The target is phosphohistidine phosphatase from Pseudidiomarina.

Target sequence: MKFYLMRHGDAQPAQALQADAIRPLSSYGEQEVVVSGQWLAADMAQQQKQVDWLISSPLVRARQTAQIMQQQLGCEAADINDDITPTGNAELFADWLFAAVQSRGAHCRTVLMVSHMPFVSYLVAALDTAVEPMLFPTAGIAEIELDIAQWRGRFVRMIVAEPAQD

Starting minibinder sequence: SSSLSPEERKALYAQQRDILAKLVDPEEIERMVEEGNTSDEPIDKVVEELLEAELGDGTDEEIVEAHRHAFREIVKAHIASLRE

Computed backbone of the complex, before any changes:
Amino acid sequence: MKFYLMRHGDAQPAQALQADAIRPLSSYGEQEVVVSGQWLAADMAQQQKQVDWLISSPLVRARQTAQIMQQQLGCEAADINDDITPTGNAELFADWLFAAVQSRGAHCRTVLMVSHMPFVSYLVAALDTAVEPMLFPTAGIAEIELDIAQWRGRFVRMIVAEPAQD
Amino acid sequence: SSSLSPEERKALYAQQRDILAKLVDPEEIERMVEEGNTSDEPIDKVVEELLEAELGDGTDEEIVEAHRHAFREIVKAHIASLRE
């Protein structure tokens, strides 16, 4: 089972009186997400696979990221999860994730989740104890193989998307 | 470790270094690598630059502290790999 863990695209700068929850993607962030979406869509097509479950944090920048990804991947709209915000409990969530995928059954083969630093860094380490927490670039995607029977993950690679000038 | 080959692990750390270098002044990264075993000050400077690159002035303190803690852990974990 494939689990793709994505950090939202670059966001507009935080401002003193603006609630963090509504801080949107920047124009650069939207471009980053398009590049990541193109990579993932090509990867899915090559494997004759699709994203079966899209999950997003409730924060605007994550939802916007998920919306762009949904359009590029042709999957169902994101389920919103309140436990994957920046300060979420990654170890507790990892247990929930294995149970949730197991409950959804064999047709749930590929999951994409859009979340934030530092949660994404801690979740990778919670899933694969052989790796340390790592930096996620904006719109970066960690590819993780999940063993649902053993409740273990294996980190495969970090996909770094940068909009090209050419 | 068991999930990554030595080759894959080396590539991951090189990628992580490239990500860090886009966010933090290279001179501060060098100072951190040289001095970070004997002083936390260079580590803290790199962490503050990461916070400035990733967050703005209006960010909720709880979120800032969560990022500071995580960045500090990430940076410390990678110092040994940057010296090897």
């Amino acid at each position: 089972m494939k689990f793709y863990l994505m950090r939202h695209g670059d966001a507009q700068p935080a401002q003193a009186l603006q609630a963090d929850a509504i801080r949107p993607l920047s124009s650069y962030g939207e471009q980053e997400v398009v590049v990541s979406g193109q990579w993932l869509a090509a990867d899915m097509a090559q494997q004759q696979k699709q994203v079966d479950w899209l999950i997003s944090s409730p924060l605007v920048r994550a939802r916007q990221t998920a919306q762009i990804m949904q359009q590029q991947l042709g999957c169902e709209a994101a389920d919103i999860n309140d436990d994957i915000t920046p300060t979420g409990n990654a170890e507790l969530f990892a247990d929930w994730l294995f149970a949730a995928v197991q409950s959804r059954g064999a047709h749930c083969r590929t999951v994409l989740m859009v979340s934030h630093m530092p949660f994404v860094s801690y979740l990778v380490a919670a899933l694969d104890t052989a790796v340390e927490p790592m930096l996620f670039p904006t719109a970066g995607i960690a590819e993780i193989e999940l063993d649902i029977a053993q409740w273990r993950g294996r980190f495969v690679r970090m996909i770094v998307a940068e909009p090209a000038q050419d | 470790s068991s999930s990554l080959s030595p080759e894959e692990r080396k590539a991951l750390y090189a990628q992580q270094r490239d990500i860090l270098a886009k966010l933090v002044d290279p001179e501060e990264i060098e100072r951190m690598v040289e001095e970070g075993n004997t002083s936390d000050e260079p580590i803290d400077k790199v962490v503050e630059e990461l916070l400035e690159a990733e967050l703005g002035d209006g960010t909720d303190e709880e979120i800032v502290e969560a990022h500071r803690h995580a960045f500090r852990e990430i940076v410390k974990a990678h110092i040994a790999s940057l010296r090897e």

All structures and effects on binding described here come from computation, not from experiment.

## Trial 1

What do the binder changes His67Met and Glu73Arg do? The modelled interface deteriorates. Both sit in helix 4. Methionine keeps touching target Pro118 but cannot make histidine's hydrogen bond to the backbone of target Met117, and arginine loses glutamate's bond to target Tyr122. Either loss could contribute.

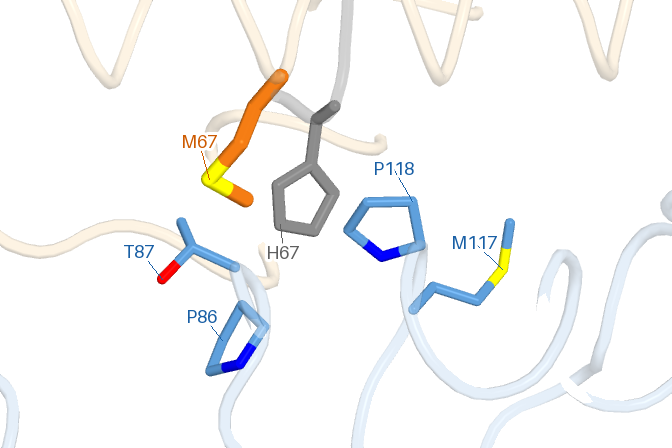
His67Met near target Met117 and Pro118, with the old side chain gray, the new one orange and target residues blue. These views use one predicted model apiece and draw its polar contacts as dashes; some don't hold up in repeat predictions, and the text doesn't count them.

## Trial 2

How do Leu4Met and Glu62Phe fare? The calculation strongly disfavors them. Leu4, in the binder's opening loop, lay against target Val131 and Phe155, while Glu62 in helix 4 grazed target Thr87. The variant cannot be placed reliably, so the cause is unclear.

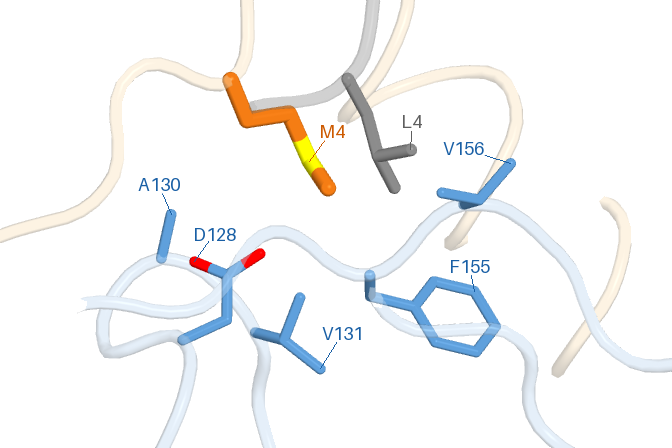
Leu4Met near target Val131 and Phe155.

## Trial 3

What follows from Asp57Glu with Ile74Lys? They are predicted to be highly deleterious, and no dependable pose emerges. Loop residue Asp57 only brushed target Ala14, but Ile74 in helix 4 nestled against target Pro133, Met134 and Leu135. A charge probably suits that nonpolar patch poorly.

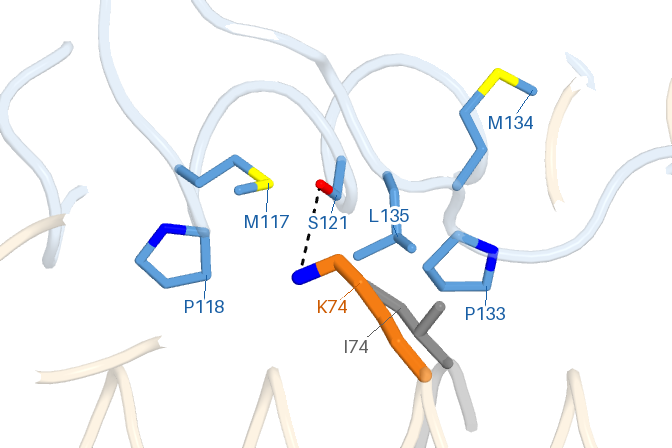
Ile74Lys near target Pro133, Met134 and Leu135.

## Trial 4

How do Ser1Thr and Gln15Met compare with the best design so far? They are inferior by the score. The binder's first residue stays peripheral. In helix 1, methionine still touches target Met158 but gives up glutamine's hydrogen bond to that backbone and its contact with target Val160, a plausible cost.

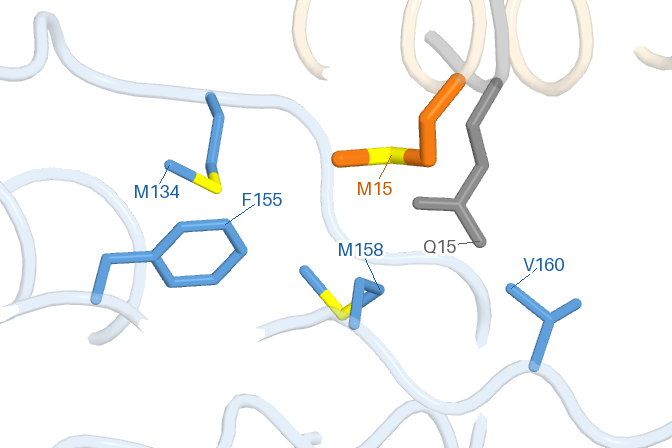
Gln15Met near target Met158 and Val160.

## Trial 5

What about Ser3Val and Gln16Asp? The modelled interface deteriorates sharply. In the opening loop, valine lacks the hydroxyl that bonded to target Asp128. In helix 1, Gln16 lay along target Met134 and Leu135, hydrogen bonding to the latter's backbone; the shorter, charged aspartate holds no lasting contact, and the binder shifts.

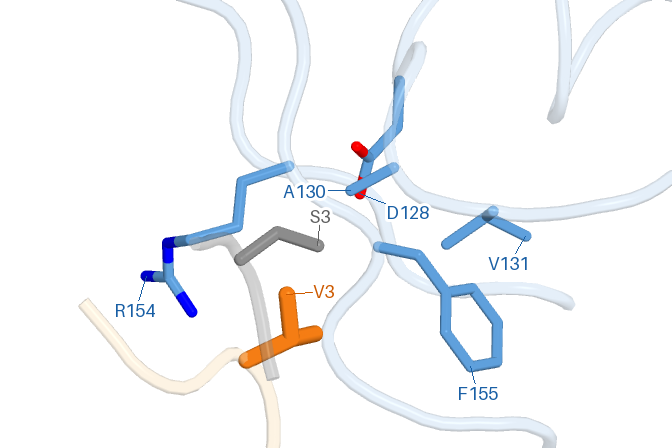
Ser3Val near target Asp128 and Arg154.

## Trial 6

What is the effect of Leu12Gln with Ile74Leu? It is computed to be very unfavorable. Leu12 in helix 1 rested on target Met134 and Phe155, nonpolar side chains that the polar glutamine only skims. Leu74 keeps isoleucine's partners and adds target Ser121, but the binder moves and its His67 leaves target Met117.

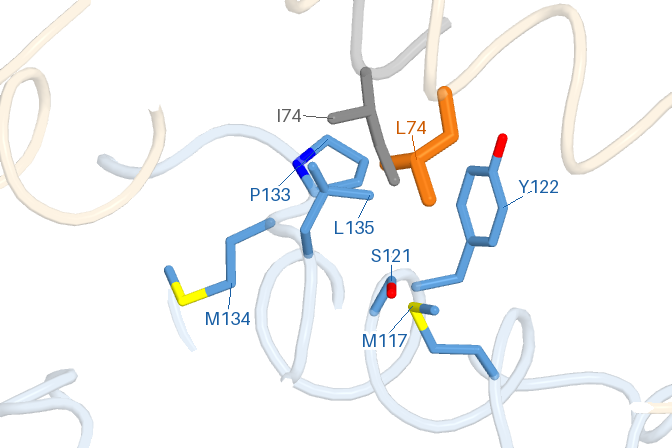
Ile74Leu near target Ser121, Pro133, Met134 and Leu135.

## Trial 7

Where do Leu4Ile and Gly58Ser leave the design? They are predicted to be neutral and are not kept. Isoleucine loses target Phe155 and only grazes Val131, while loop position 58 still brushes target Ala14. Close packing by binder residue 4 seems dispensable here.

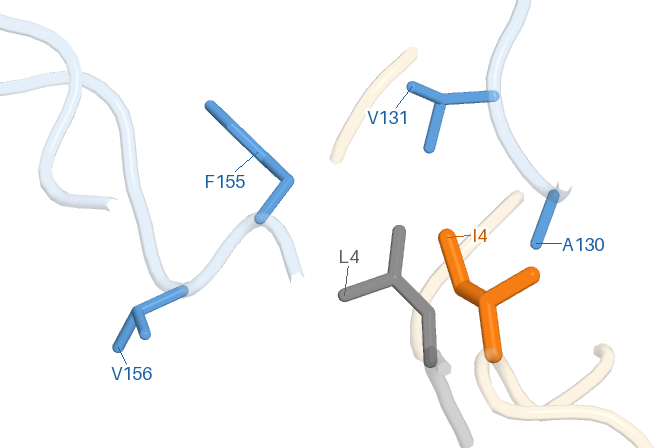
Leu4Ile near target Val131 and Phe155.

## Trial 8

And Leu4Val with Gly58Leu? This pair is far inferior by the score. Valine trades target Val131 and Phe155 for Ala130, Leu58 finds no steady partner, and binder Ala77 loses target Glu132. Since Ile4 also lost Phe155, that loss hardly explains the result; leucine may strain the glycine's loop.

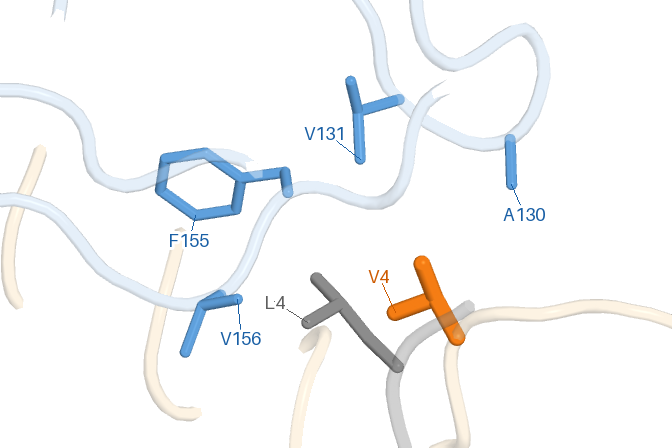
Leu4Val near target Ala130, Val131 and Phe155.

## Trial 9

What comes of Lys22Leu and Gly58Asp? The calculation disfavors them heavily. In helix 1, position 22 swaps a glancing contact with target Glu162 for one with Pro137. Asp58 approaches target Asp20, where like charges may repel. The binder shifts, breaking the bonds from its Ser3 and His67 to the target.

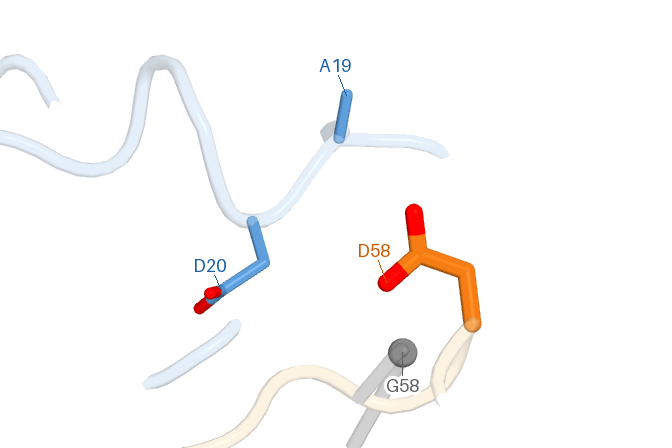
Gly58Asp near target Ala19 and Asp20, with the old binder laid onto the new pose.

## Trial 10

How does the interface respond to Glu54Tyr and Ile74Trp? In the model, it deteriorates greatly. Glu54 in helix 3 formed a salt bridge with target Arg7; tyrosine hydrogen bonds there but offers no opposite charge. Tryptophan loses target Pro133 and may be too bulky for the patch.

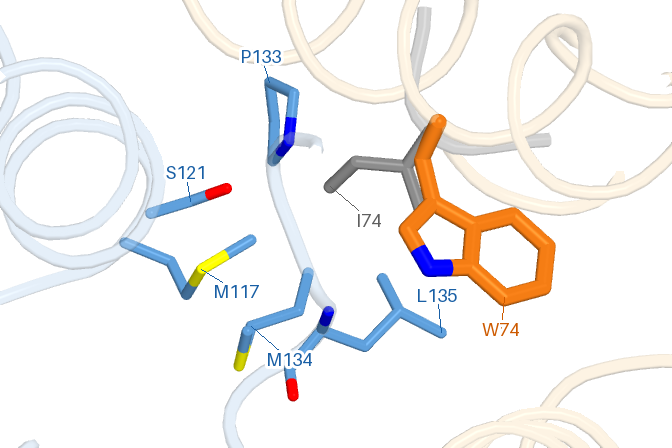
Ile74Trp near target Pro133, Met134 and Leu135.

## Trial 11

What happens with Gln16Phe and Glu73Arg? They are computed to be strongly unfavorable. Phenylalanine cannot reproduce glutamine's bond to the backbone of target Leu135 and makes no stable contact. Arg73 scarcely reaches target Tyr122, and the binder changes position.

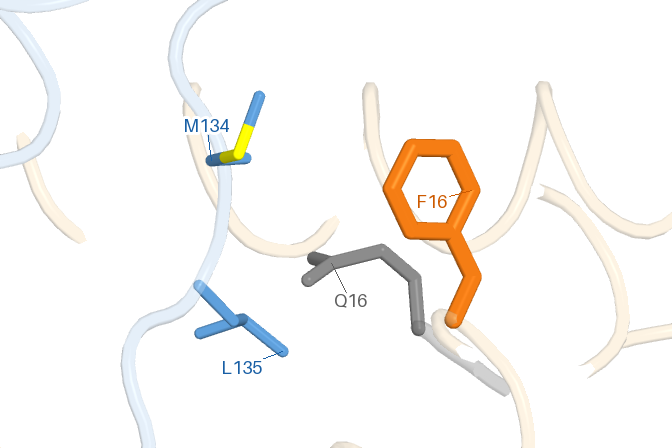
Gln16Phe near target Met134 and Leu135.

## Trial 12

What do Ile19Ala and Glu54Arg bring? The pair is predicted to be severely deleterious, with no trustworthy pose. Alanine removes most of a helix 1 side chain that covered target Leu135 and Pro137, and arginine puts a positive charge where glutamate paired with target Arg7. Either could be responsible.

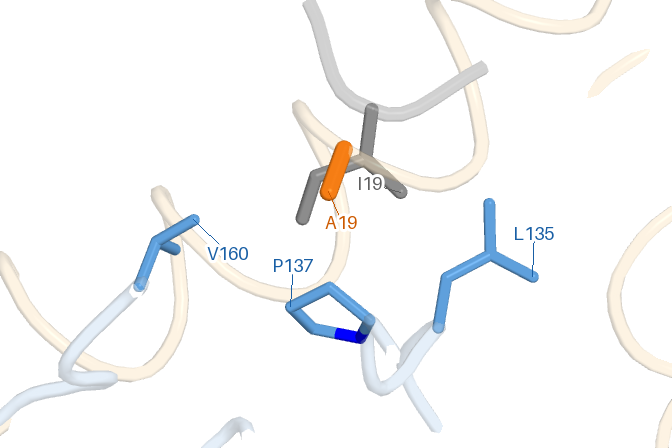
Ile19Ala near target Leu135 and Pro137, with the variant laid onto the earlier design's pose.

## Trial 13

How do Ile19Leu and Asp44Glu fare? The modelled interface improves, and both are carried forward in the best design so far. Leucine keeps target Pro137 and exchanges Leu135 for Val160, perhaps fitting this nonpolar surface better. Position 44 in helix 3 has no steady target contact either way, though its contribution cannot be excluded.

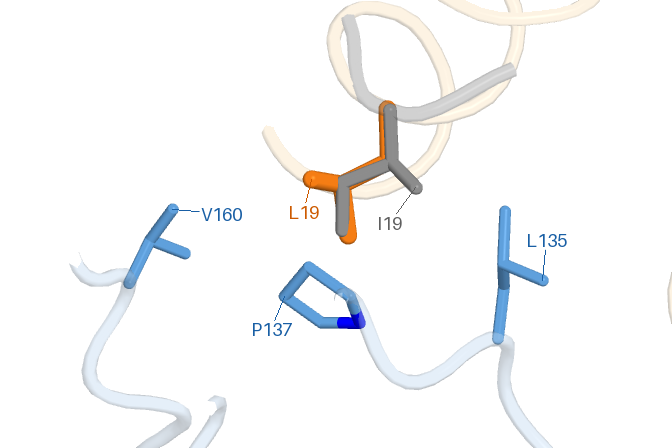
Ile19Leu near target Leu135, Pro137 and Val160.

## Trial 14

What do Gln15Leu and Ile74Leu do to this design? The calculation strongly disfavors them. Leu15 retains target Met158 and Val160 but not the backbone hydrogen bond. Leu74 gains target Ser121 and loses Met134. As in trial 6, the binder moves and its His67 leaves target Met117, hinting that isoleucine's shape matters at 74.

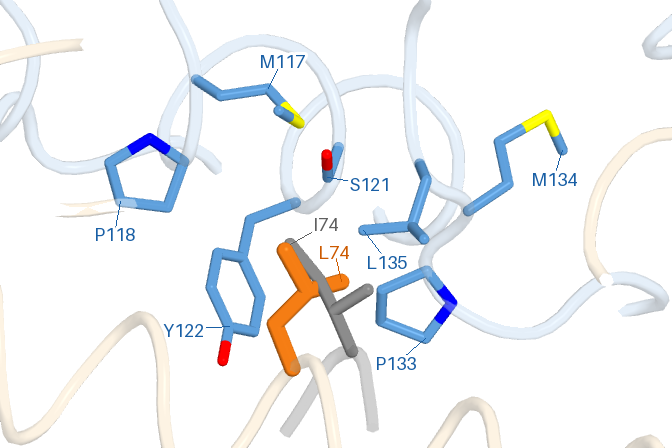
Ile74Leu near target Ser121, Pro133, Met134 and Leu135, with the old binder laid onto the new pose.

## Trial 15

What is the result of Gln16Phe with Ala70Arg? It is much inferior by the score. Phe16 touches target Leu135 without hydrogen bonding. In helix 4, Arg70 still meets target Pro118 and Tyr122, but its length may crowd alanine's place. The pose shifts, and binder Leu12 and Leu20 lose target Met134 and Leu135, respectively.

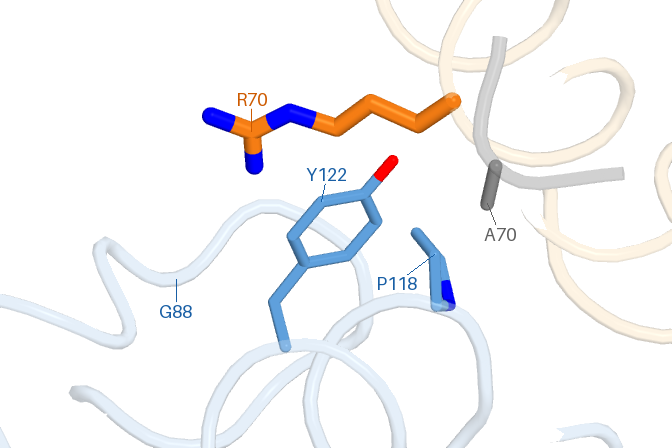
Ala70Arg near target Pro118 and Tyr122.

## Trial 16

What about His78Phe and Arg83Gln? They are predicted to be beneficial, and both join the best design so far. Neither helix 4 position steadily touches the target, before or after, so the effect is probably indirect. Binder Leu19 and Leu23 gain contact with target Leu135, while binder Glu73 trades its bond to target Tyr122 for contact with Pro133.

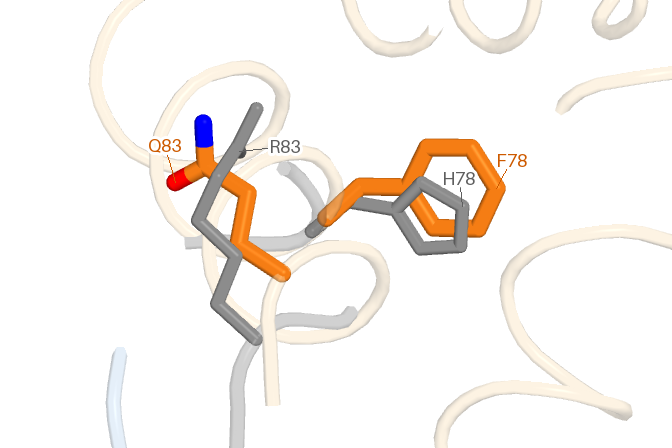
His78Phe and Arg83Gln, with no target residue close enough to be drawn.

## Trial 17

How do His67Asn and Ala77Ile turn out? The modelled interface deteriorates markedly. Asparagine, though polar, keeps only target Pro118 and loses both the bond to Met117 and the packing against it. Ile77 in helix 4 adds target Pro133 to Glu132, but the binder shifts and its Ala66 loses target Pro118.

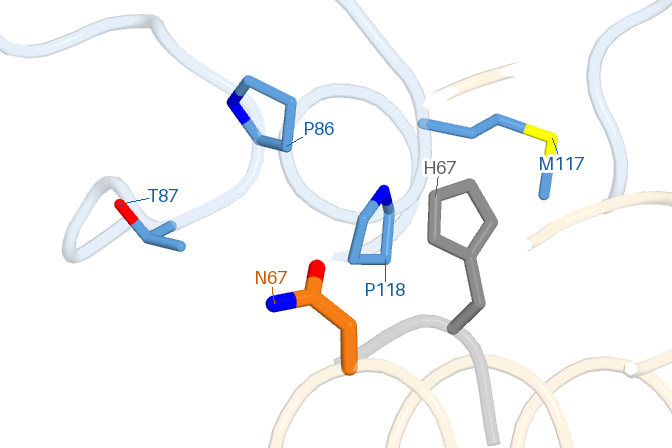
His67Asn near target Met117 and Pro118.

## What the target wants

The best design overall comes from trial 16. It carries Ile19Leu, Asp44Glu, His78Phe and Arg83Gln and is far superior to the start by the score.

Final sequence: SSSLSPEERKALYAQQRDLLAKLVDPEEIERMVEEGNTSDEPIEKVVEELLEAELGDGTDEEIVEAHRHAFREIVKAFIASLQE

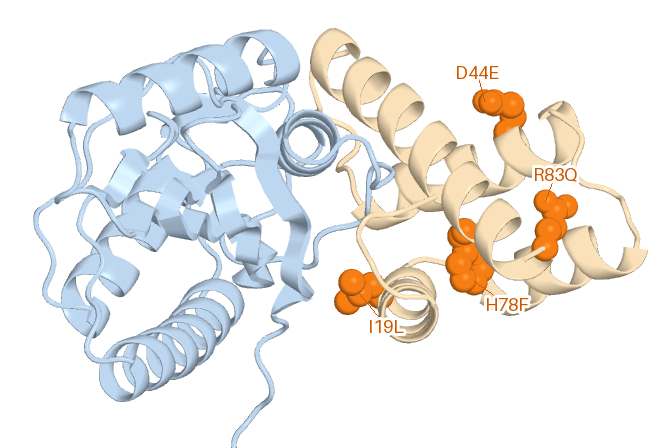
The final complex, with the target pale blue, the binder pale orange and side chains that differ from the start as orange spheres.

Changes were always paired, so lessons about single positions are inferences. The predictions favor nonpolar side chains over the target's Met134, Leu135, Pro137, Phe155 and Val160, supplied by binder leucines 12, 19, 20 and 23 and by Ile74. Small alanines at binder positions 66, 70 and 77 let helix 4 lie close.

They also favor polar anchors: binder Gln15, Gln16 and His67 bond to the backbones of target Met158, Leu135 and Met117, respectively. Binder Glu54 pairs with target Arg7, and binder Ser3 with target Asp128.

Best avoided, by these calculations, are replacing those anchors, shrinking binder residue 19, making residue 12 polar, and putting leucine or aspartate at 58. At 74, every variant carrying lysine, tryptophan or even leucine is strongly disfavored.